Q: What is the target, and where does the binder sit on it?

A: It is an alkylhydroperoxidase AhpD family core domain-containing protein from the Bacteroidota/Chlorobiota group. The site spans a helical surface, a short loop and the C-terminal tail. Every structure here is predicted, and every outcome rests on a computed assessment of the interface rather than a measurement.

Q: The target sequence is: MTERISYQDVVPELIKGLNNIEQQLKKTGLDLKLLELVKYRVSQINGCAYCLDMHHKELLEMGEEELRMHSLPAWRECLFYTDKERAVLAFAEAVTKADSEGVDDQVFESLTKFYSKSEIAALTVGITQINTWNRINKVFGTTPGNYIVGQQG

The starting minibinder, 94 residues long, is: GLTGADREFLRQLREIRPKVKVVRGKVEDAARTNAPAPDLHALQKQLNALFYQVRAIRAGMSDSSSQAVRRELDRVYDEIFPLQDDIMFMLIAQ

Predicted complex (target, then binder):
């Protein structure tokens, strides 16, 4: 599929608004490697090839192990994720797949063992943000394969 | 009062700020001269290296870190993030 819409076609203030949310997330105390792992998992669920290119390369630069990245779709069966990581992955999947029933209370309660309300709010925004970017790039038809590690926008 | 750890965090953050100012000057020059994408990627790499140094400092901080350290951390982020935006928009315009 060829690109339908270039980022040059977007009113810059719209992109700047989305990037401001990314910047504010980076100012929180959240573990950026864990957030990147979540972004990769959500991008797998939504089938965003450009986002998979980006987050895979960023995770490798952060020192993430190939087996852990490869196994994410089956994380429930794997012993190489911590209880904290498992809670966050379950939450990321629940938010991404949410319908009118919302997020299961037990999924939310599992997070409270590791995170404050402020941190859970930040995680929620981070997850909705990657879902937003996935949908934007799928509509635009953004070309995968050429992402250069270190782009933060 | 500031602890020894707080003073070390402040020293590190204050050491980074002049380096961010140097990159800011380069970003301003790149905008004025309509620098090509390879030059913009090189600036992005320089800025990212500084950003990761700030993140490493942040990772060493605790909830008990002083407000002075937190304010200096925020100041450094506020100096870095607009430069990241500027480089991104220049790359989009290519």
């Amino acid at each position: 599929m060829t690109e339908r819409i270039s980022y040059q076609d977007v009113v810059p203030e719209l992109i700047k608004g989305l990037n401001n949310i990314e910047q504010q997330l980076k100012k929180t105390g959240l573990d950026l490697k864990l957030l990147e792992l979540v972004k990769y998992r959500v991008s797998q669920i939504n089938g965003c090839a450009y986002c998979l290119d980006m987050h895979h390369k960023e995770l490798l630069e952060m020192g993430e192990e190939e087996l852990r990245m490869h196994s994410l779709p089956a994380w429930r069966e794997c012993l190489f994720y911590t209880d904290k990581e498992r809670a966050v992955l379950a939450f990321a999947e629940a938010v991404t797949k949410a319908d009118s029933e919302g997020v299961d209370d037990q999924v939310f309660e599992s997070l409270t063992k590791f995170y404050s309300k402020s941190e859970i709010a930040a995680l929620t925004v981070g997850i909705t943000q990657i879902n937003t970017w996935n949908r934007i790039n799928k509509v635009f038809g953004t070309t995968p394969g050429n992402y250069i590690v270190g782009q933060q926008g | 009062g500031l602890t020894g750890a707080d003073r070390e965090f402040l020293r590190q953050l204050r050491e980074i700020r002049p380096k961010v100012k140097v990159v800011r000057g380069k970003v301003e020059d790149a905008a004025r001269t309509n620098a090509p994408a390879p030059d913009l990627h090189a600036l992005q790499k320089q800025l990212n290296a500084l950003f990761y140094q700030v993140r490493a400092i942040r990772a060493g901080m605790s909830d008990s870190s002083s407000q002075a350290v937190r304010r200096e951390l925020d100041r450094v982020y506020d100096e870095i993030f607009p430069l990241q935006d500027d480089i991104m928009f220049m790359l989009i315009a290519q």

With that as the working design, what do p.Met88Thr and p.Phe89Tyr do together in the binder's third helix?

A: The variant ranks far worse. Binder Met88 originally rests against target Asn19, and Phe89 against target Pro12, Ile15 and Lys16. No reliable binding arrangement emerges afterward. Threonine's shorter reach or tyrosine's hydroxyl in a largely nonpolar patch could be responsible, but the two cannot be separated.

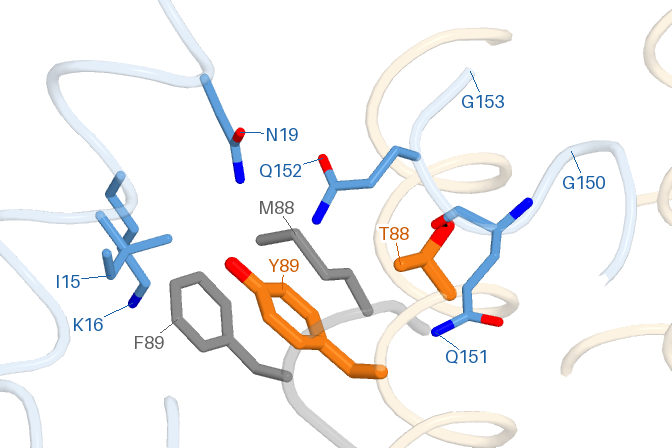
Changes p.Met88Thr and p.Phe89Tyr, with old side chains gray, new ones orange and target residues blue, including Ile15, Lys16 and Asn19. In every panel, a dashed line is a polar contact in that particular model; a bond that most other predictions lack is treated as absent in the text.

Q: What about p.Tyr52Leu in the second helix with p.Phe81Trp in the third?

A: That pair is predicted to bind far worse. Binder Tyr52 only grazes target Glu58, whereas Phe81 lies against target Gln23, Lys26 and Lys27. The variant cannot be placed with confidence. Tryptophan may be too bulky there, though the leucine could also contribute.

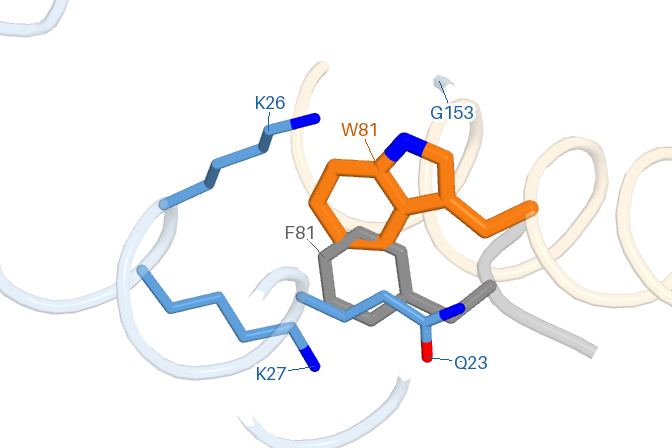
Change p.Phe81Trp with target Gln23, Lys26, Lys27 and Gly153.

Q: And p.Phe81Ile alone?

A: It ranks far worse, and its contacts are uncertain. Isoleucine keeps the position hydrophobic, so that property alone seems insufficient. A flat ring probably covers the carbon chains of the target's glutamine and lysines better than a short, branched side chain.

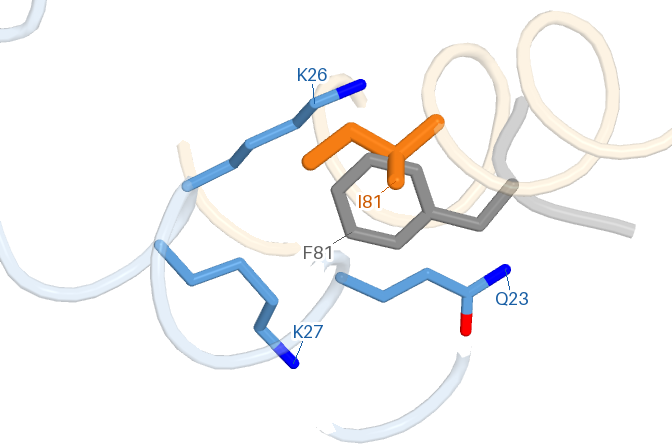
Change p.Phe81Ile with target Gln23, Lys26 and Lys27.

Q: How does p.Arg58Lys in the second helix fare alongside p.Ile92Trp near the end of the third?

A: This variant is expected to be a weaker binder. Binder Arg58 skims target Lys27, Thr28 and Gly29, while Ile92 nestles against target Tyr7 and Gln8 and makes a backbone hydrogen bond to Gln8. The new arrangement is unclear. Crowding by tryptophan is plausible, but neither change is isolated.

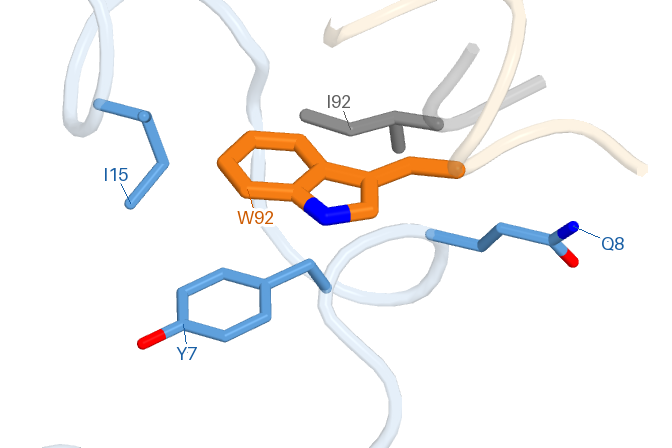
Change p.Ile92Trp with target Tyr7, Gln8 and Ile15.

Q: What does p.Ala93Glu do, one residue along?

A: It ranks about the same, so it is not carried forward. Binder residue 93 hydrogen bonds to target Gln8 through its backbone both before and after, which may explain why the side chain matters little. Elsewhere, binder Phe81 loses contact with target Lys26.

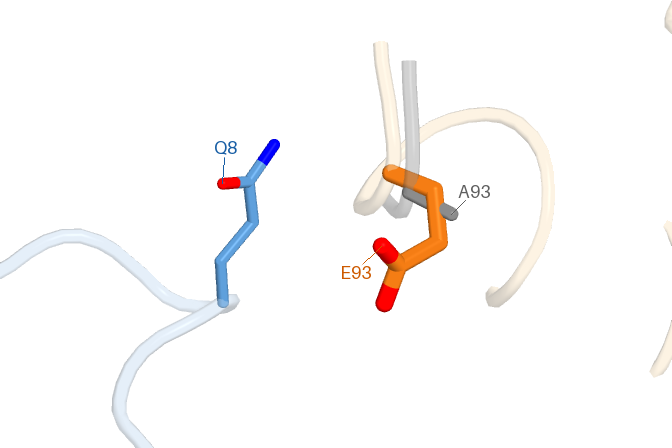
Change p.Ala93Glu with target Gln8.

Q: And p.Tyr77Ile, earlier in that helix?

A: The variant is predicted to bind far worse. Binder Tyr77 leans on target Lys27, and with isoleucine there is no dependable picture of the complex. An aromatic ring can lie along a lysine's carbon chain, and isoleucine may lack the reach and flat face to do so.

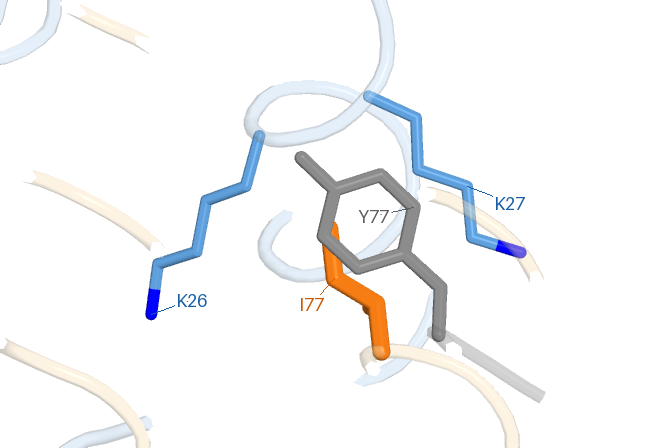
Change p.Tyr77Ile with target Lys26 and Lys27.

Q: What happens with p.His41Trp in the second helix plus p.Phe81Asn?

A: Together they rank far worse. Binder His41 normally touches Ile148 in the target's tail, and Phe81 covers target Gln23, Lys26 and Lys27. Neither new residue has trustworthy contacts. Small, polar asparagine seems a poor substitute for the ring, although the tryptophan may share the blame.

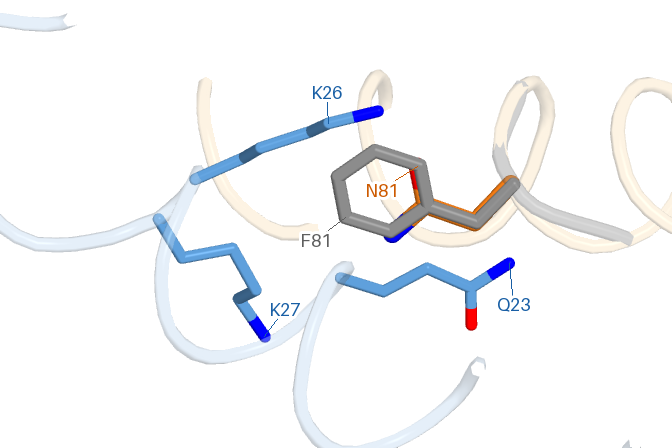
Change p.Phe81Asn, with the variant overlaid on the earlier design's pose, beside target Gln23, Lys26 and Lys27.

Q: How about p.Asp78Asn with p.Phe89His, both in the third helix?

A: A far weaker binder is expected. Binder Asp78 starts with a salt bridge to target Lys27, and Phe89 with contacts to target Pro12, Ile15 and Lys16. The variant's position is unresolved. Asparagine removes the charge and histidine makes the ring smaller and more polar, so either could hurt.

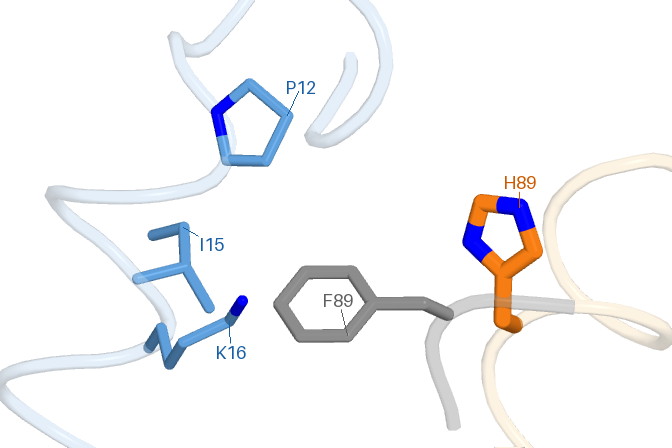
Change p.Phe89His with target Pro12, Ile15 and Lys16.

Q: What does p.Met88Asn do by itself?

A: It ranks worse. Binder Met88 lies against target Asn19, and the asparagine variant gives no convincing fit. Like the threonine tried here, asparagine is shorter and more polar than methionine, suggesting that this spot favors a long, flexible, nonpolar side chain.

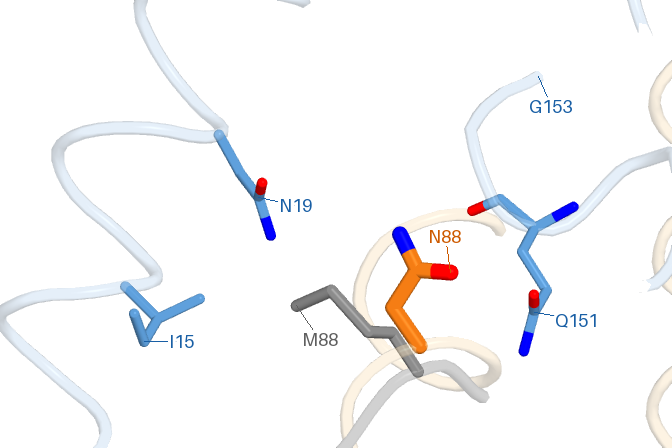
Change p.Met88Asn with target Ile15, Asn19, Gln151 and Gly153.

Q: And p.Gln44Asn, in the second helix?

A: It is predicted to bind far better and becomes the working design. Binder Gln44 rests on target Gln151, whereas Asn44 sits against target Gly150 and hydrogen bonds to its backbone. Being one carbon shorter apparently puts the amide at a suitable distance from the tail. Binder His41 also gains contact with target Gln151, and binder Asp74 forms a salt bridge with target Lys27, while binder Phe81 loses touch with target Lys26.

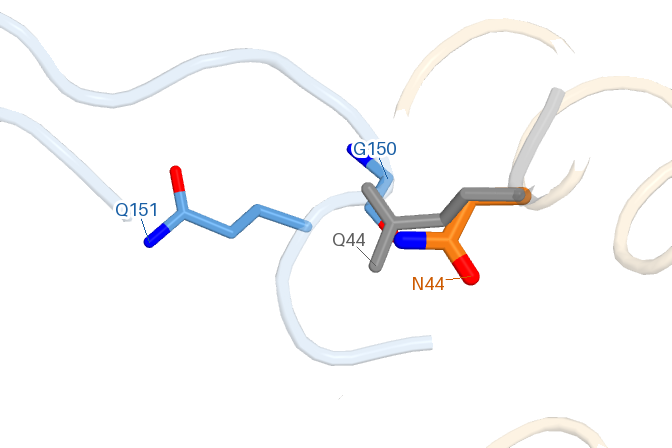
Change p.Gln44Asn with target Gly150 and Gln151.

Q: With Asn44 in place, what does p.Asp78Trp do?

A: That variant ranks far worse. In this working design, binder Asp78 only brushes target Lys27, so direct contact explains little, and the tryptophan's contacts cannot be trusted. Added bulk may interfere, or a negative charge near the lysine may help even without a steady salt bridge.

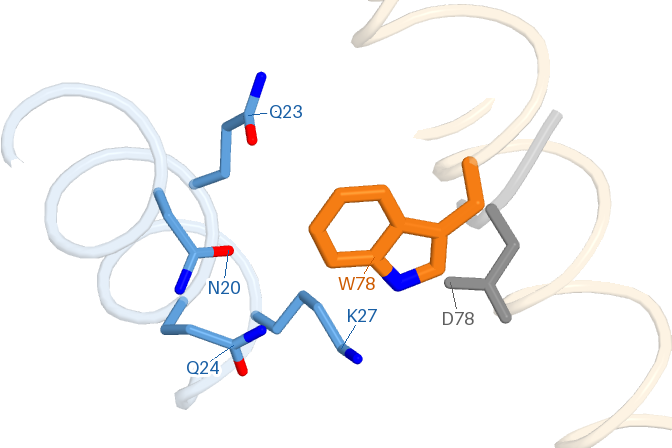
Change p.Asp78Trp with target Asn20, Gln23, Gln24 and Lys27.

Q: What about p.Phe81Tyr?

A: It is expected to be a far weaker binder. Binder Phe81 now lies against target Gln23 and Lys27, and adding just a hydroxyl leaves the complex poorly defined. Taken with the isoleucine, tryptophan and asparagine variants, this suggests a close fit for an unsubstituted phenyl ring.

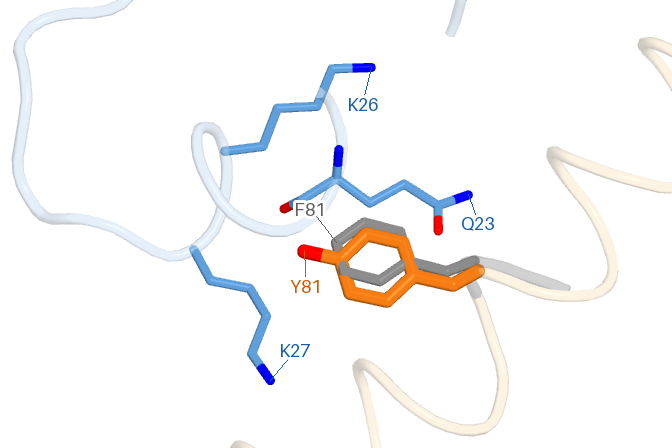
Change p.Phe81Tyr, with the variant overlaid on the earlier design's pose, beside target Gln23, Lys26 and Lys27.

Q: And the same substitution in the second helix, p.Phe51Tyr?

A: It too ranks far worse. Binder Phe51 sits against target Lys26 and Leu32, while the tyrosine variant has no reliable placement. The hydroxyl might crowd its neighbors or end up buried without a hydrogen bonding partner.

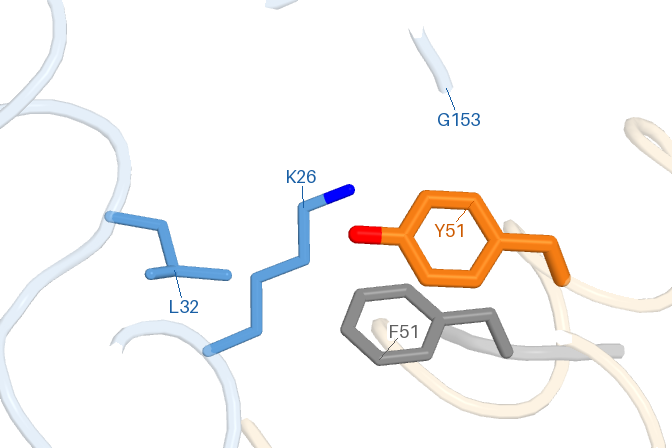
Change p.Phe51Tyr with target Lys26, Leu32 and Gly153.

Q: How does p.Ser66Leu fare, in the third helix?

A: It ranks better, so Leu66 joins Asn44 in the working design. Neither serine nor leucine makes lasting contact with the target, so the contacts do not explain the gain. Leucine favors helices more than serine does and might steady the binder's own fold.

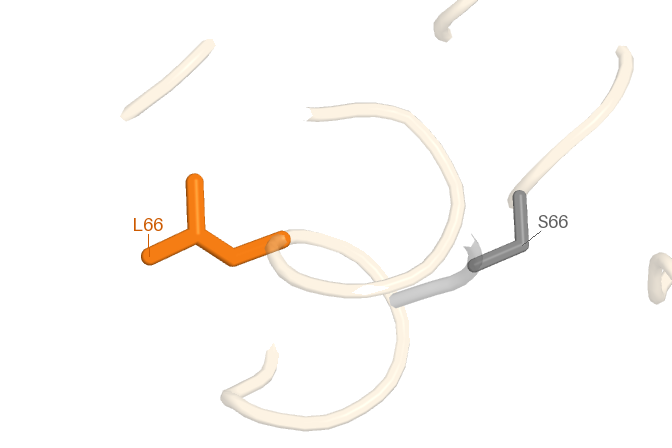
Change p.Ser66Leu, with the old binder overlaid on the new pose and no target residue near enough to draw.

Q: From there, what does p.Phe51Trp do?

A: The variant is predicted to bind far worse. Tryptophan keeps phenylalanine's contacts with target Lys26 and Leu32, but binder Arg55, a helical turn away, loses its hydrogen bonds to the backbone of target Lys26, Thr28 and Leu30. The larger ring probably displaces the arginine from that loop. New contacts from binder Asn48 to target Gly150, and from binder Tyr52 to target Glu58 and Glu61, do not appear to compensate.

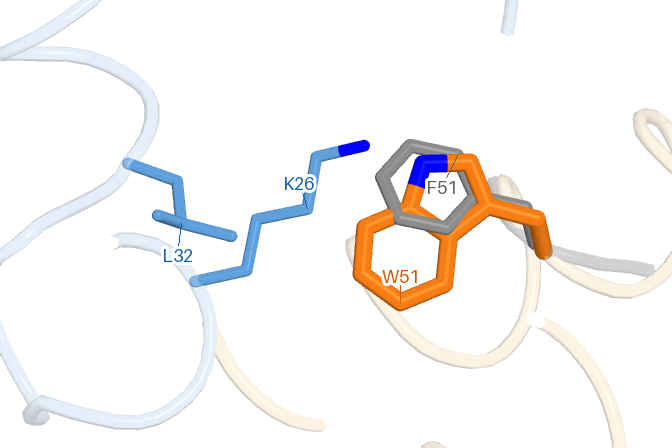
Change p.Phe51Trp, with the old binder overlaid on the new pose, beside target Lys26 and Leu32.

Q: How do p.Asp85Gly and p.Leu91Val fare together in the third helix?

A: They are expected to give a far weaker binder. Binder Asp85 hydrogen bonds to target Asn19 and Gln23, while Leu91 only just reaches target Gln151. Where the variant sits is uncertain. Glycine cannot make those side-chain bonds and may loosen the helix, though a cost from the valine cannot be excluded.

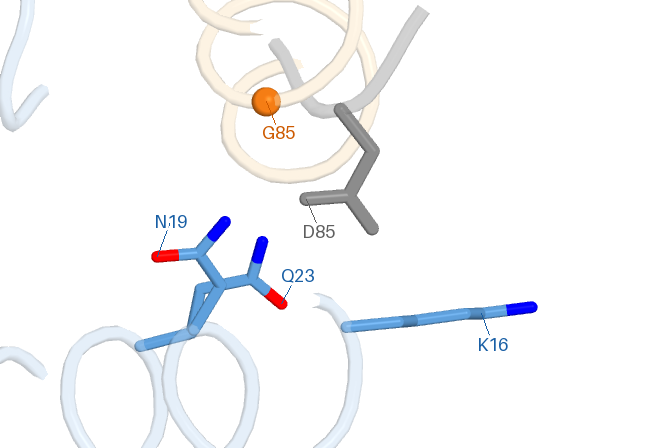
Change p.Asp85Gly with target Lys16, Asn19 and Gln23.

Q: What if p.Phe51Trp comes with p.Tyr77Phe?

A: The pair ranks far worse than the working design. Binder Trp51 still meets target Lys26 and Leu32, Phe77 still meets target Lys27, and Phe81 regains target Lys26. However, binder Arg55 loses its hydrogen bond to the target's Thr28 backbone, and binder Asp74 its salt bridge with target Lys27. Tryptophan alone is already costly, so the effect of Phe77 remains unclear.

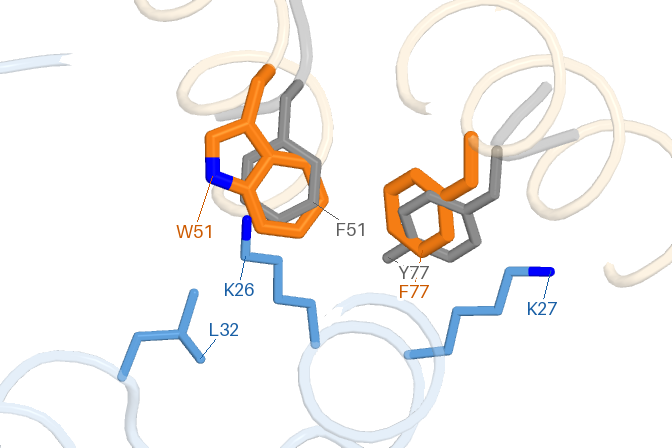
Changes p.Phe51Trp and p.Tyr77Phe with target Lys26, Lys27 and Leu32.

Q: What about p.Asn48Arg in the second helix with p.Arg70Gly in the third?

A: This variant is predicted to bind far better, and both changes enter the working design. Binder Asn48 hydrogen bonds to the backbone of target Gly150 and touches target Gly153. Arg48 instead lies against Gly150 and forms a salt bridge with target Glu58. Binder Phe81, Met88 and Leu91 gain contacts with target Lys26, Gln152 and Gln151, respectively, while binder His41 loses target Gln151. Binder residue 70 has no lasting target contact either way, so the reach and charge of Arg48 are the likelier explanation, but neither change is tested alone.

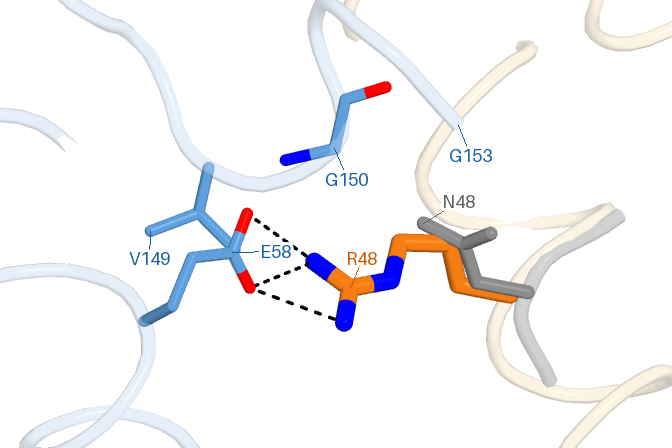
Change p.Asn48Arg with target Glu58, Val149, Gly150 and Gly153.

Q: Which design ranks best overall?

A: The one carrying p.Gln44Asn, p.Asn48Arg, p.Ser66Leu and p.Arg70Gly. It ranks far better than the start, and its interface is predicted with confidence. Its sequence is: GLTGADREFLRQLREIRPKVKVVRGKVEDAARTNAPAPDLHALNKQLRALFYQVRAIRAGMSDSSLQAVGRELDRVYDEIFPLQDDIMFMLIAQ

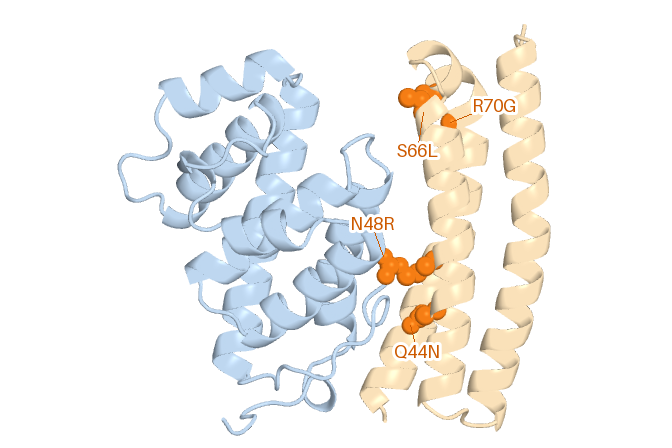
The whole final complex, with the target pale blue, the binder pale orange and the side chains that differ from the start as orange spheres.

Q: What does this target want from a binder?

A: The predictions favor two helices that combine close nonpolar packing with well-placed polar groups. On the binder's second helix, that means a short amide at 44 for the backbone of the target's tail and, probably, a long, positive side chain at 48 for target Glu58. Binder Phe51 covers target Lys26 and Leu32 while leaving binder Arg55 room to hydrogen bond to the backbone around the target's loop.

On the third helix, they favor Tyr77, Asp78 and Phe81 around target Lys27, and a long, nonpolar side chain such as methionine at 88. Binder Asp85 for target Asn19 and Gln23, Phe89 for the patch around target Ile15, and Ile92 for target Tyr7 and Gln8 also look worth keeping, though that evidence comes from paired changes. Away from the interface, leucine is preferred to serine at 66. The predictions argue against enlarging or adding a hydroxyl to the rings at 51 and 81, putting a branched side chain at 77 or 81, placing a bulky residue at 78, or making 88 short and polar.